The target was Immunity protein 45 domain-containing protein, from Lachnospiraceae.

Target sequence: MKYDELDFFEFFESEPFYLFEKEVGICSYSYEKDDFKIYASLSCYEDCIGIVISYKESTVYSGEIRNIKEIKKFDTDILKVVTDKNWIFLKKWPNIGIDFDERLE

Starting nanobody (VHH), numbered sequentially along the chain: EVQLVESGGGLVQPGRSLTLSCAASGFNSGIGLRGWYRQAPGKQRELVAAIFFMYTYYADSVKGRFTISRDNAKNSIYLQMNSLRPEDTALYYCAAYYLYQDQAYWGQGTQVTVSS

In silico complex, binder last:
């Protein structure tokens, strides 16, 4: 999948961190607003991204987005994830959220 | 509080198989990196296998012989260890890193001894 680390840094407003050992090859980004946190975890070996949204340390959404072609900045507060079948928007304004939008074929 | 409990260790002959289990409890649900480490006497602890969503990792020394898996309904991970060798003898720990807690958790370990 295609993505720019600068787009991730701009959206998450933080440096990435590695899960466990660096040889596992998973890095994560997080952003927090009003007791909500959104996490995006990337594997350098897979075309997928793991998304977790929590509220006060309780998971309210978790999921994996597969078959990713590209992740790019859509707006300062929105990342667009392009898959084979749909668009998925990670948002931090007005509230942390995730929107699934169906592509017409 | 998060607790990890390993089971399934024991004494086995070379070439045999064991399945380790690790159950997690004591928190709201979450997705995180789960894994197995091992430590032999006089050696440093080493990562054996890890699982995160659908991604799996294996140390070179166990690749092709060991398989990690996860059952989210039971909040458990497993390590299937086939073709065991004496050098696999170690205390095996399960570990978890839960993203929303930004903290690592460890079990107490289960002993695996591979000996004639």
């Amino acid at each position: 999948m295609k993505y720019d680390e600068l787009d991730f840094f701009e959206f998450f407003e933080s440096e990435p961190f590695y899960l466990f050992e660096k040889e596992v090859g998973i890095c994560s980004y997080s952003y927090e607003k009003d007791d909500f946190k959104i996490y995006a975890s990337l594997s350098c070996y897979e075309d997928c991204i793991g998304i977790v949204i929590s509220y006060k340390e309780s998971t309210v959404y978790s999921g994996e987005i597969r078959n990713i072609k590209e992740i790019k900045k859509f707006d300062t507060d929105i990342l667009k994830v392009v898959t084979d079948k749909n668009w998925i928007f990670l948002k931090k304004w007005p509230n942390i959220g995730i929107d699934f939008d169906e592509r017409l074929e | 509080e998060v607790q990890l409990v390993e089971s399934g260790g024991g004494l086995v002959q070379p070439g045999r198989s064991l399945t380790l289990s690790c159950a997690a409890s004591g928190f709201n649900s979450g997705i995180g990196l789960r894994g197995w480490y091992r430590q032999a006497p006089g050696k440093q602890r080493e990562l054996v296998a890890a699982i995160f969503f659908m991604y799996t990792y294996y140390a070179d020394s166990v690749k092709g012989r060991f398989t990690i898996s996860r059952d989210n309904a039971k909040n458990s991970i497993y390590l299937q260890m086939n073709s065991l060798r004496p050098e696999d003898t170690a205390l095996y720990y399960c570990a978890a890193y839960y993203l929303y807690q930004d903290q690592a958790y460890w079990g107490q370990g289960t002993q695996v001894t591979v000996s004639s």

All structures and binding effects described here came from computational prediction, not from measurement.

The first candidate carried Y55L in CDR2, and predicted binding was essentially unchanged relative to the starting design, which remained the running best. Binder Y55 had hydrogen-bonded to the backbone of target V24 and rested against V24, I26, Y45 and E46. Leucine gave up the bond and lay against target I26, S41, L42, S43, E46 and C48, while binder R70 gained a salt bridge to target E64. These gains may have offset the losses.

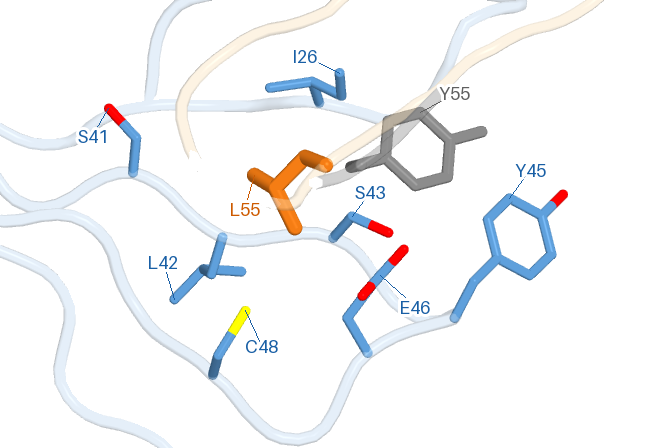
Y55L near target I26, S41, S43, E46 and C48, with the old side chain gray, the new one orange and target residues blue. The close-ups each come from a single predicted structure, whose polar contacts are dashed; the text goes by what most predictions agree on, which may be fewer bonds.

The CDR2 replacement F52Y gave no real change from the running best in predicted binding. Both rings contacted target L19, I26 and S41, and the added hydroxyl hydrogen-bonded to S41. A buried hydroxyl must first shed water, which may have cancelled the benefit. The replacement was not retained.

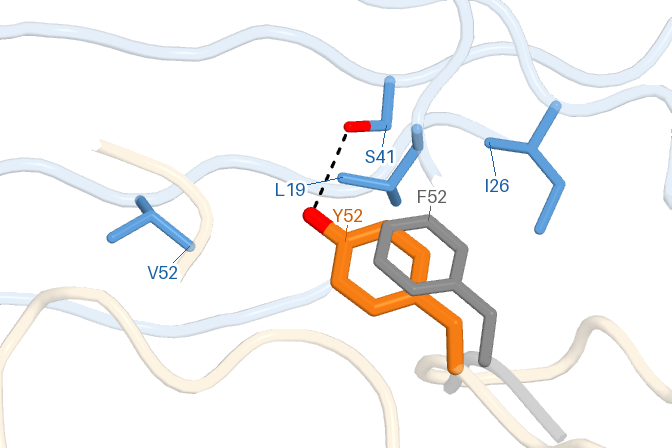
F52Y beside target L19, I26, S41 and V52.

For the binder carrying L99I in CDR3, modelled association was on par with the running best. Isoleucine preserved contact with target L19 and Y39 and exchanged F17 for V52, apparently an even trade of hydrophobic partners. Leucine was kept.

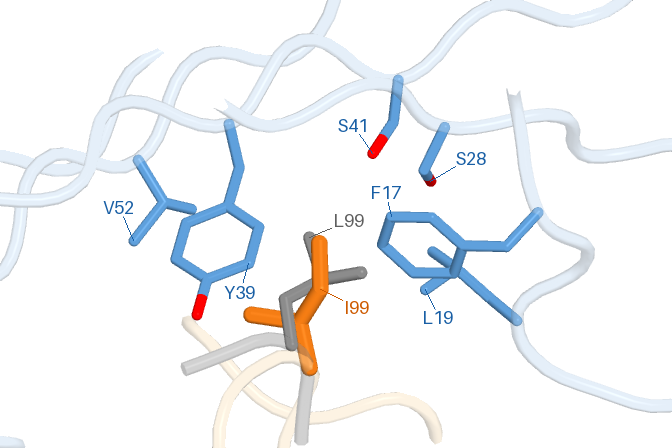
L99I among target F17, L19, Y39 and V52.

With F52G, predicted binding weakened relative to the running best. The candidate could not be placed reliably on the target. Glycine removed the ring that had covered target L19, I26 and S41, probably costing nonpolar packing and loosening CDR2.

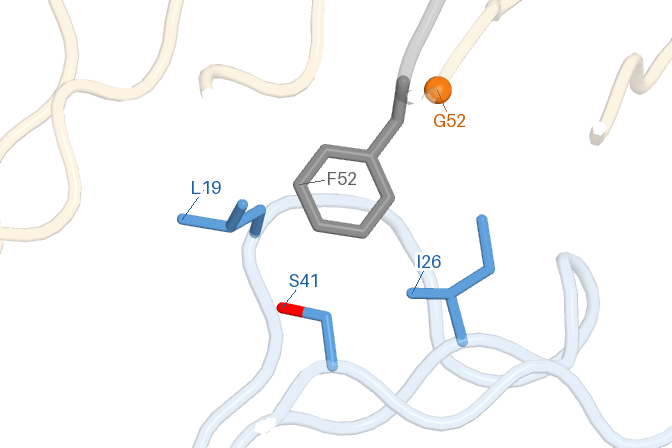
F52G with target L19, I26 and S41.

G30E in CDR1 produced no appreciable change from the running best in computed binding and was set aside. The glycine had only grazed target T59. No dependable pose emerged for the glutamate variant, so the tie was uncertain evidence that a charge was tolerated there.

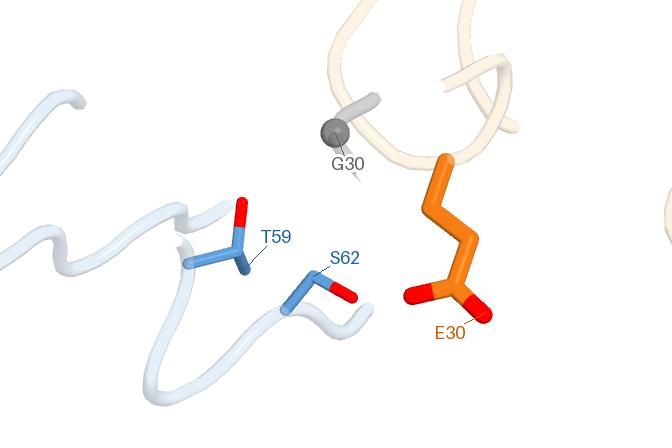
G30E near target T59 and S62.

For the binder carrying A95P in CDR3, predicted association matched the running best. Alanine had touched target F20, whereas proline held no consistent contact. CDR2 contacts also shifted, with binder F52 leaving target L19 and reaching L42 and S43. The alanine contact appeared dispensable, although alanine stayed.

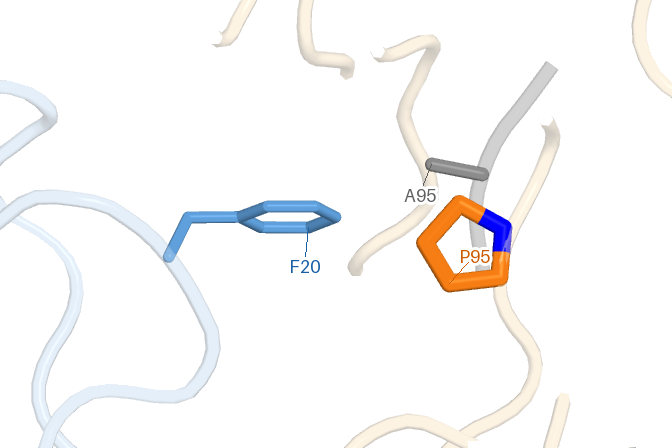
A95P beside target F20.

The next candidate combined F52Y, M54S and Y97L, and predicted binding improved relative to the running best. Binder Y52 again hydrogen-bonded to target S41. Methionine had merely leaned on target E64 and R66, whereas serine hydrogen-bonded to both, a plausible fit for a small hydroxyl beside opposite charges. In CDR3, L97 kept target F20 but lost L19. This comparison could not apportion the gain, and all three replacements were carried forward.

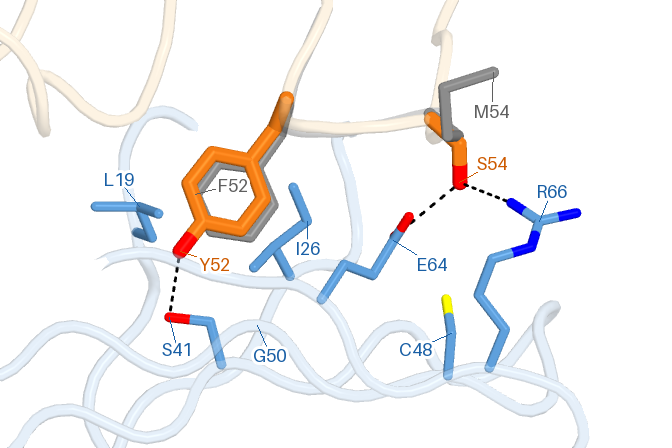
F52Y and M54S with target L19, I26, S41, E64 and R66.

Together, S29I, L33F and Y100V were a predicted regression from the new running best. Previously, binder S29 had made a backbone hydrogen bond to target T59, binder L33 had contacted target F20, and binder Y100 had met target Y39 and E57. Without a trustworthy pose, the loss could not be traced to any one replacement.

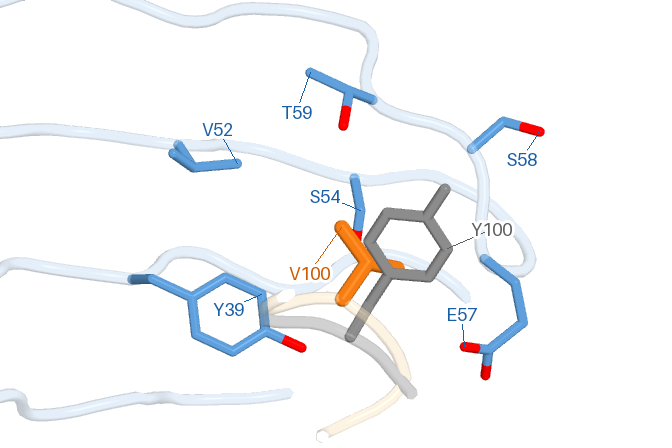
Y100V near target Y39, S54, E57 and T59.

For the binder carrying L33I in CDR1, expected association was level with the running best. Isoleucine retained target F20 and added L19, suggesting that either aliphatic shape suited this hydrophobic loop. The replacement was not adopted.

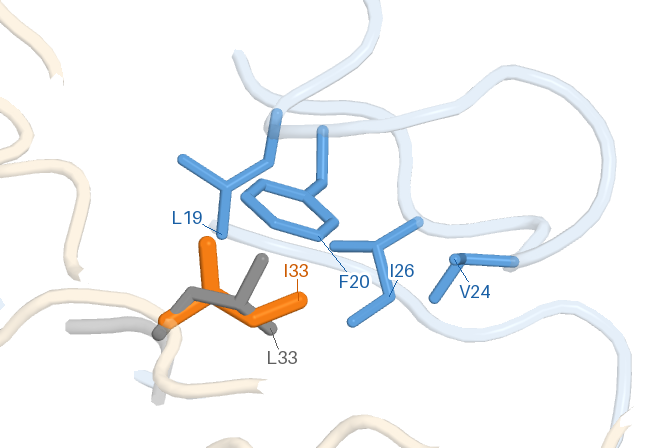
L33I with target L19, F20, V24 and I26.

With F53V, Y55P and Y57W in CDR2, predicted binding weakened greatly relative to the running best. Binder F53 had lain over target G50, G63 and E64, binder Y55 had bonded to the target V24 backbone, and binder Y57 had contacted target E23 and V24. No reliable complex was obtained. Removing two rings, enlarging another and constraining the backbone with proline may have disrupted the loop's fit.

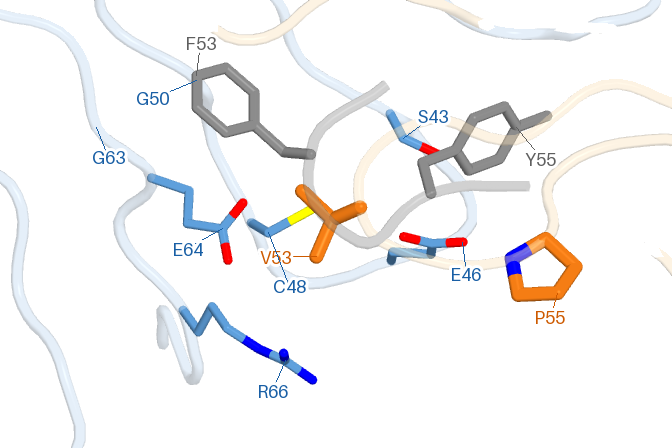
F53V and Y55P among target S43, E46, C48, G50, G63 and E64.

Q101L in CDR3 brought no meaningful change from the running best in modelled binding. Glutamine had scarcely reached target E57, and leucine settled against it. A nonpolar side chain presumably had little to offer this acidic residue, and glutamine was retained.

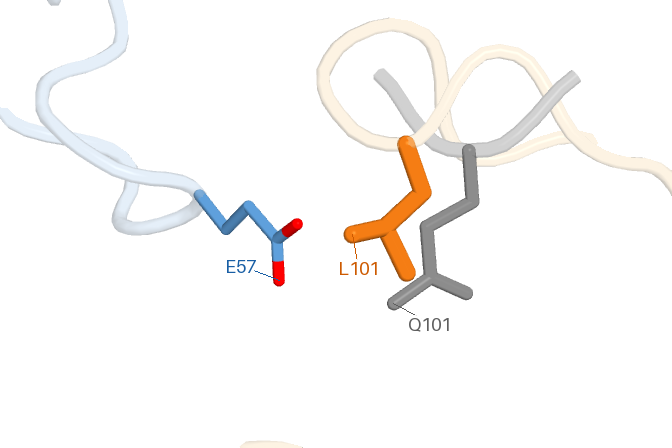
Q101L beside target E57.

For the binder carrying S29M, L33H and Y55T, predicted association was strongly disfavored relative to the running best. Its placement was unresolved. Histidine introduced polarity where leucine had met target F20, threonine lacked the ring that had spanned target V24, I26, S43 and Y45, and methionine added bulk near target T59. Any of these could have contributed.

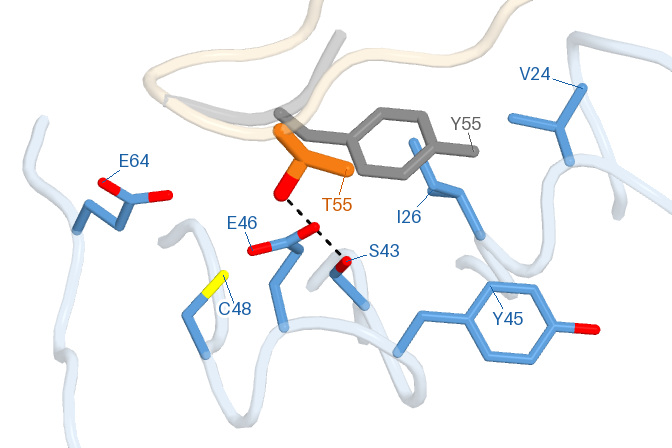
Y55T near target V24, I26, S43 and Y45.

With Y52T, F53Y and L97I, computed binding weakened sharply relative to the running best, and no convincing pose was found. Losing the ring against target L19, I26 and S41 was a plausible cause, given F52G. However, the added hydroxyl near target G50, G63 and E64 and the altered branching beside target F20 were not tested separately.

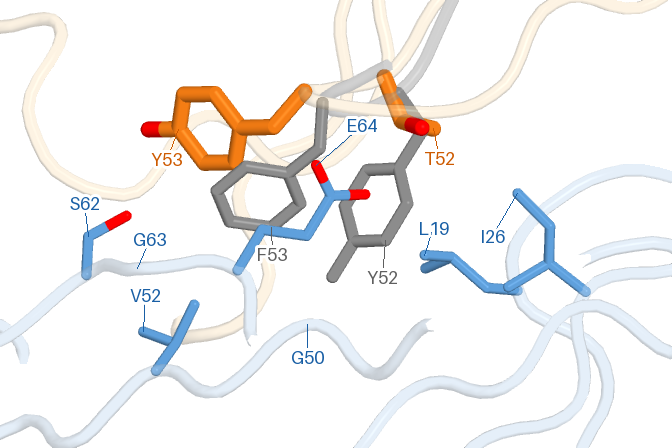
F53Y and Y52T, laid onto the earlier design's pose, with target L19, I26, G50, G63 and E64.

S54D in the binder's CDR2 was a predicted regression from the running best. Aspartate formed a salt bridge with target R66 but lost serine's hydrogen bond to target E64. Repulsion between the neighboring carboxylates may have outweighed the new ion pair.

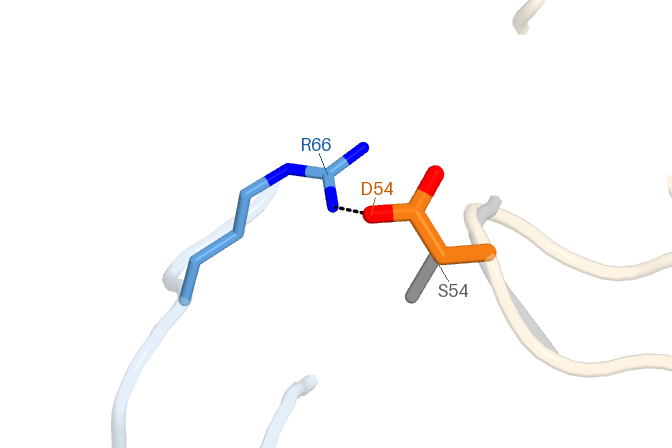
S54D beside target R66, with the old binder laid onto the new pose.

For the binder carrying the reversion Y52F, modelled association was on par with the running best. Phenylalanine lost the hydrogen bond to target S41 but still contacted L19, I26 and S41. As with F52Y alone, the ring seemed to matter more than its hydroxyl. Tyrosine remained in place.

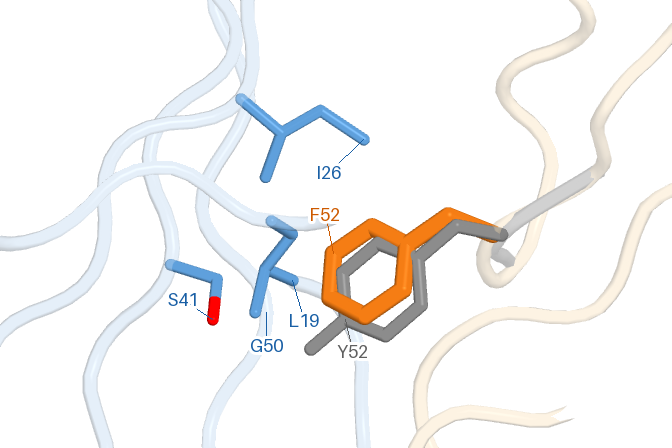
Y52F with target L19, I26, S41 and G50.

With S54R in the binder, predicted binding weakened relative to the running best. The pose was too uncertain to show what replaced serine's hydrogen bonds to target E64 and R66. Arginine may have been crowded or repelled by R66. Taken with S54D, this suggested that the mixed-charge site preferred a small, neutral partner.

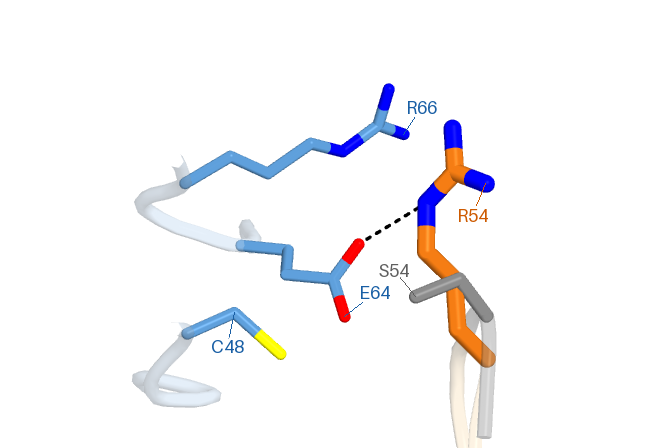
S54R near target C48, E64 and R66.

Y100V alone, in CDR3, was a predicted improvement on the running best and was carried forward. Tyrosine had contacted target Y39 and E57 and bonded to the E57 backbone. Valine instead sat against target S54 and E57, while binder L99 gained target F17. The compact side chain may have let the loop settle more closely. The earlier loss with S29I, L33F and Y100V therefore probably arose from the other replacements or from the combination.

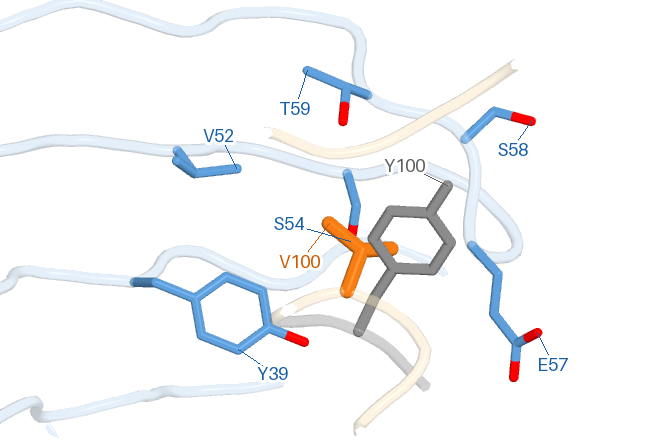
Y100V among target Y39, V52, S54 and E57.

For the binder carrying Y55W, predicted association was favored over the running best, and tryptophan was retained. It relinquished tyrosine's contact and hydrogen bond with target V24 but kept I26, S43 and E46, extended across S41, L42, C48, I49 and G50, and hydrogen-bonded to E64. Binder Y52 lost its packing against target S41. Since leucine had reached part of this surface in the starting design without benefit, the indole's breadth and polar NH were plausible sources of the gain.

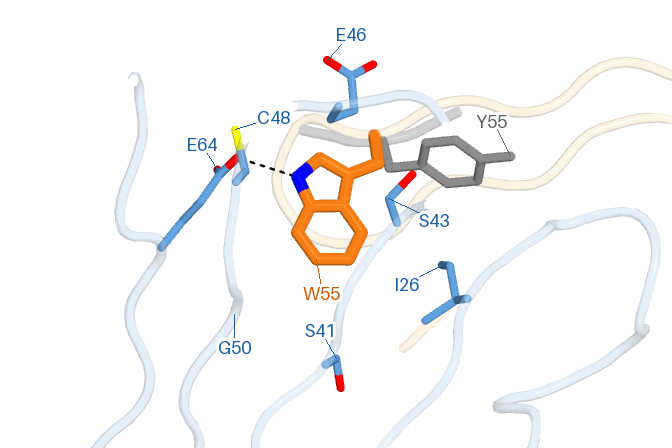
Y55W with target I26, S41, S43, E46, C48, G50 and E64.

With L97Y, which restored the starting residue, predicted binding improved relative to the running best, and the replacement was kept. Both side chains contacted target L19 and F20 in this background, so the contacts did not explain the gain. Alongside the neutral exchanges of phenylalanine and tyrosine at binder position 52, this pointed indirectly to M54S as the useful part of the earlier triple replacement.

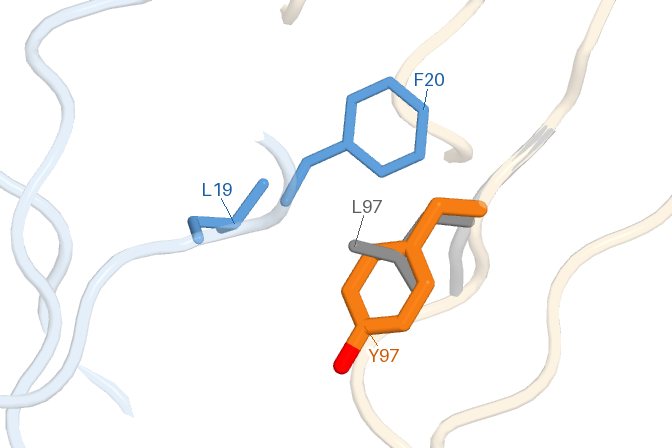
L97Y beside target L19 and F20.

This candidate was the best overall, differing from the start by F52Y, M54S, Y55W and Y100V. Its predicted binding was far better than that of the starting design, and its modelled interface was moderately confident.

Final sequence: EVQLVESGGGLVQPGRSLTLSCAASGFNSGIGLRGWYRQAPGKQRELVAAIYFSWTYYADSVKGRFTISRDNAKNSIYLQMNSLRPEDTALYYCAAYYLVQDQAYWGQGTQVTVSS

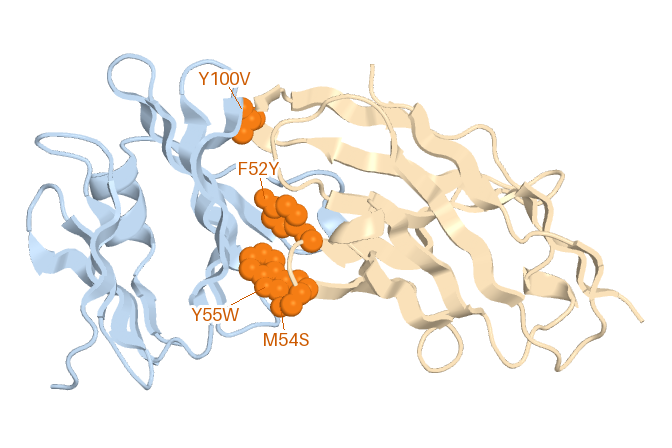
The final complex, with the target pale blue, the binder pale orange and side chains that differ from the start as orange spheres.

Overall, the predictions favored an aromatic CDR2 against the target's strands. This meant phenylalanine or tyrosine at binder position 52 against target L19 and I26, and tryptophan at 55 reaching from target I26 to E64. Binder F53 covered target G50 and G63, and binder Y57 met target E23 and V24, although neither was varied alone. At binder position 54, they favored a small, neutral hydrogen-bonding side chain facing target E64 and R66.

Around target F17, L19 and F20, the preferred binder residues were tyrosine at 97 and leucine or isoleucine at 33 and 99, with a compact valine at 100 beside target S54 and E57. Binder S29 and framework Y37 supplied hydrogen bonds to target T59 and E21, respectively. The predictions disfavored removing the ring at binder position 52, placing either charge at 54, and combined replacements that stripped rings from CDR2. An added hydrogen bond or salt bridge did not by itself ensure better predicted binding.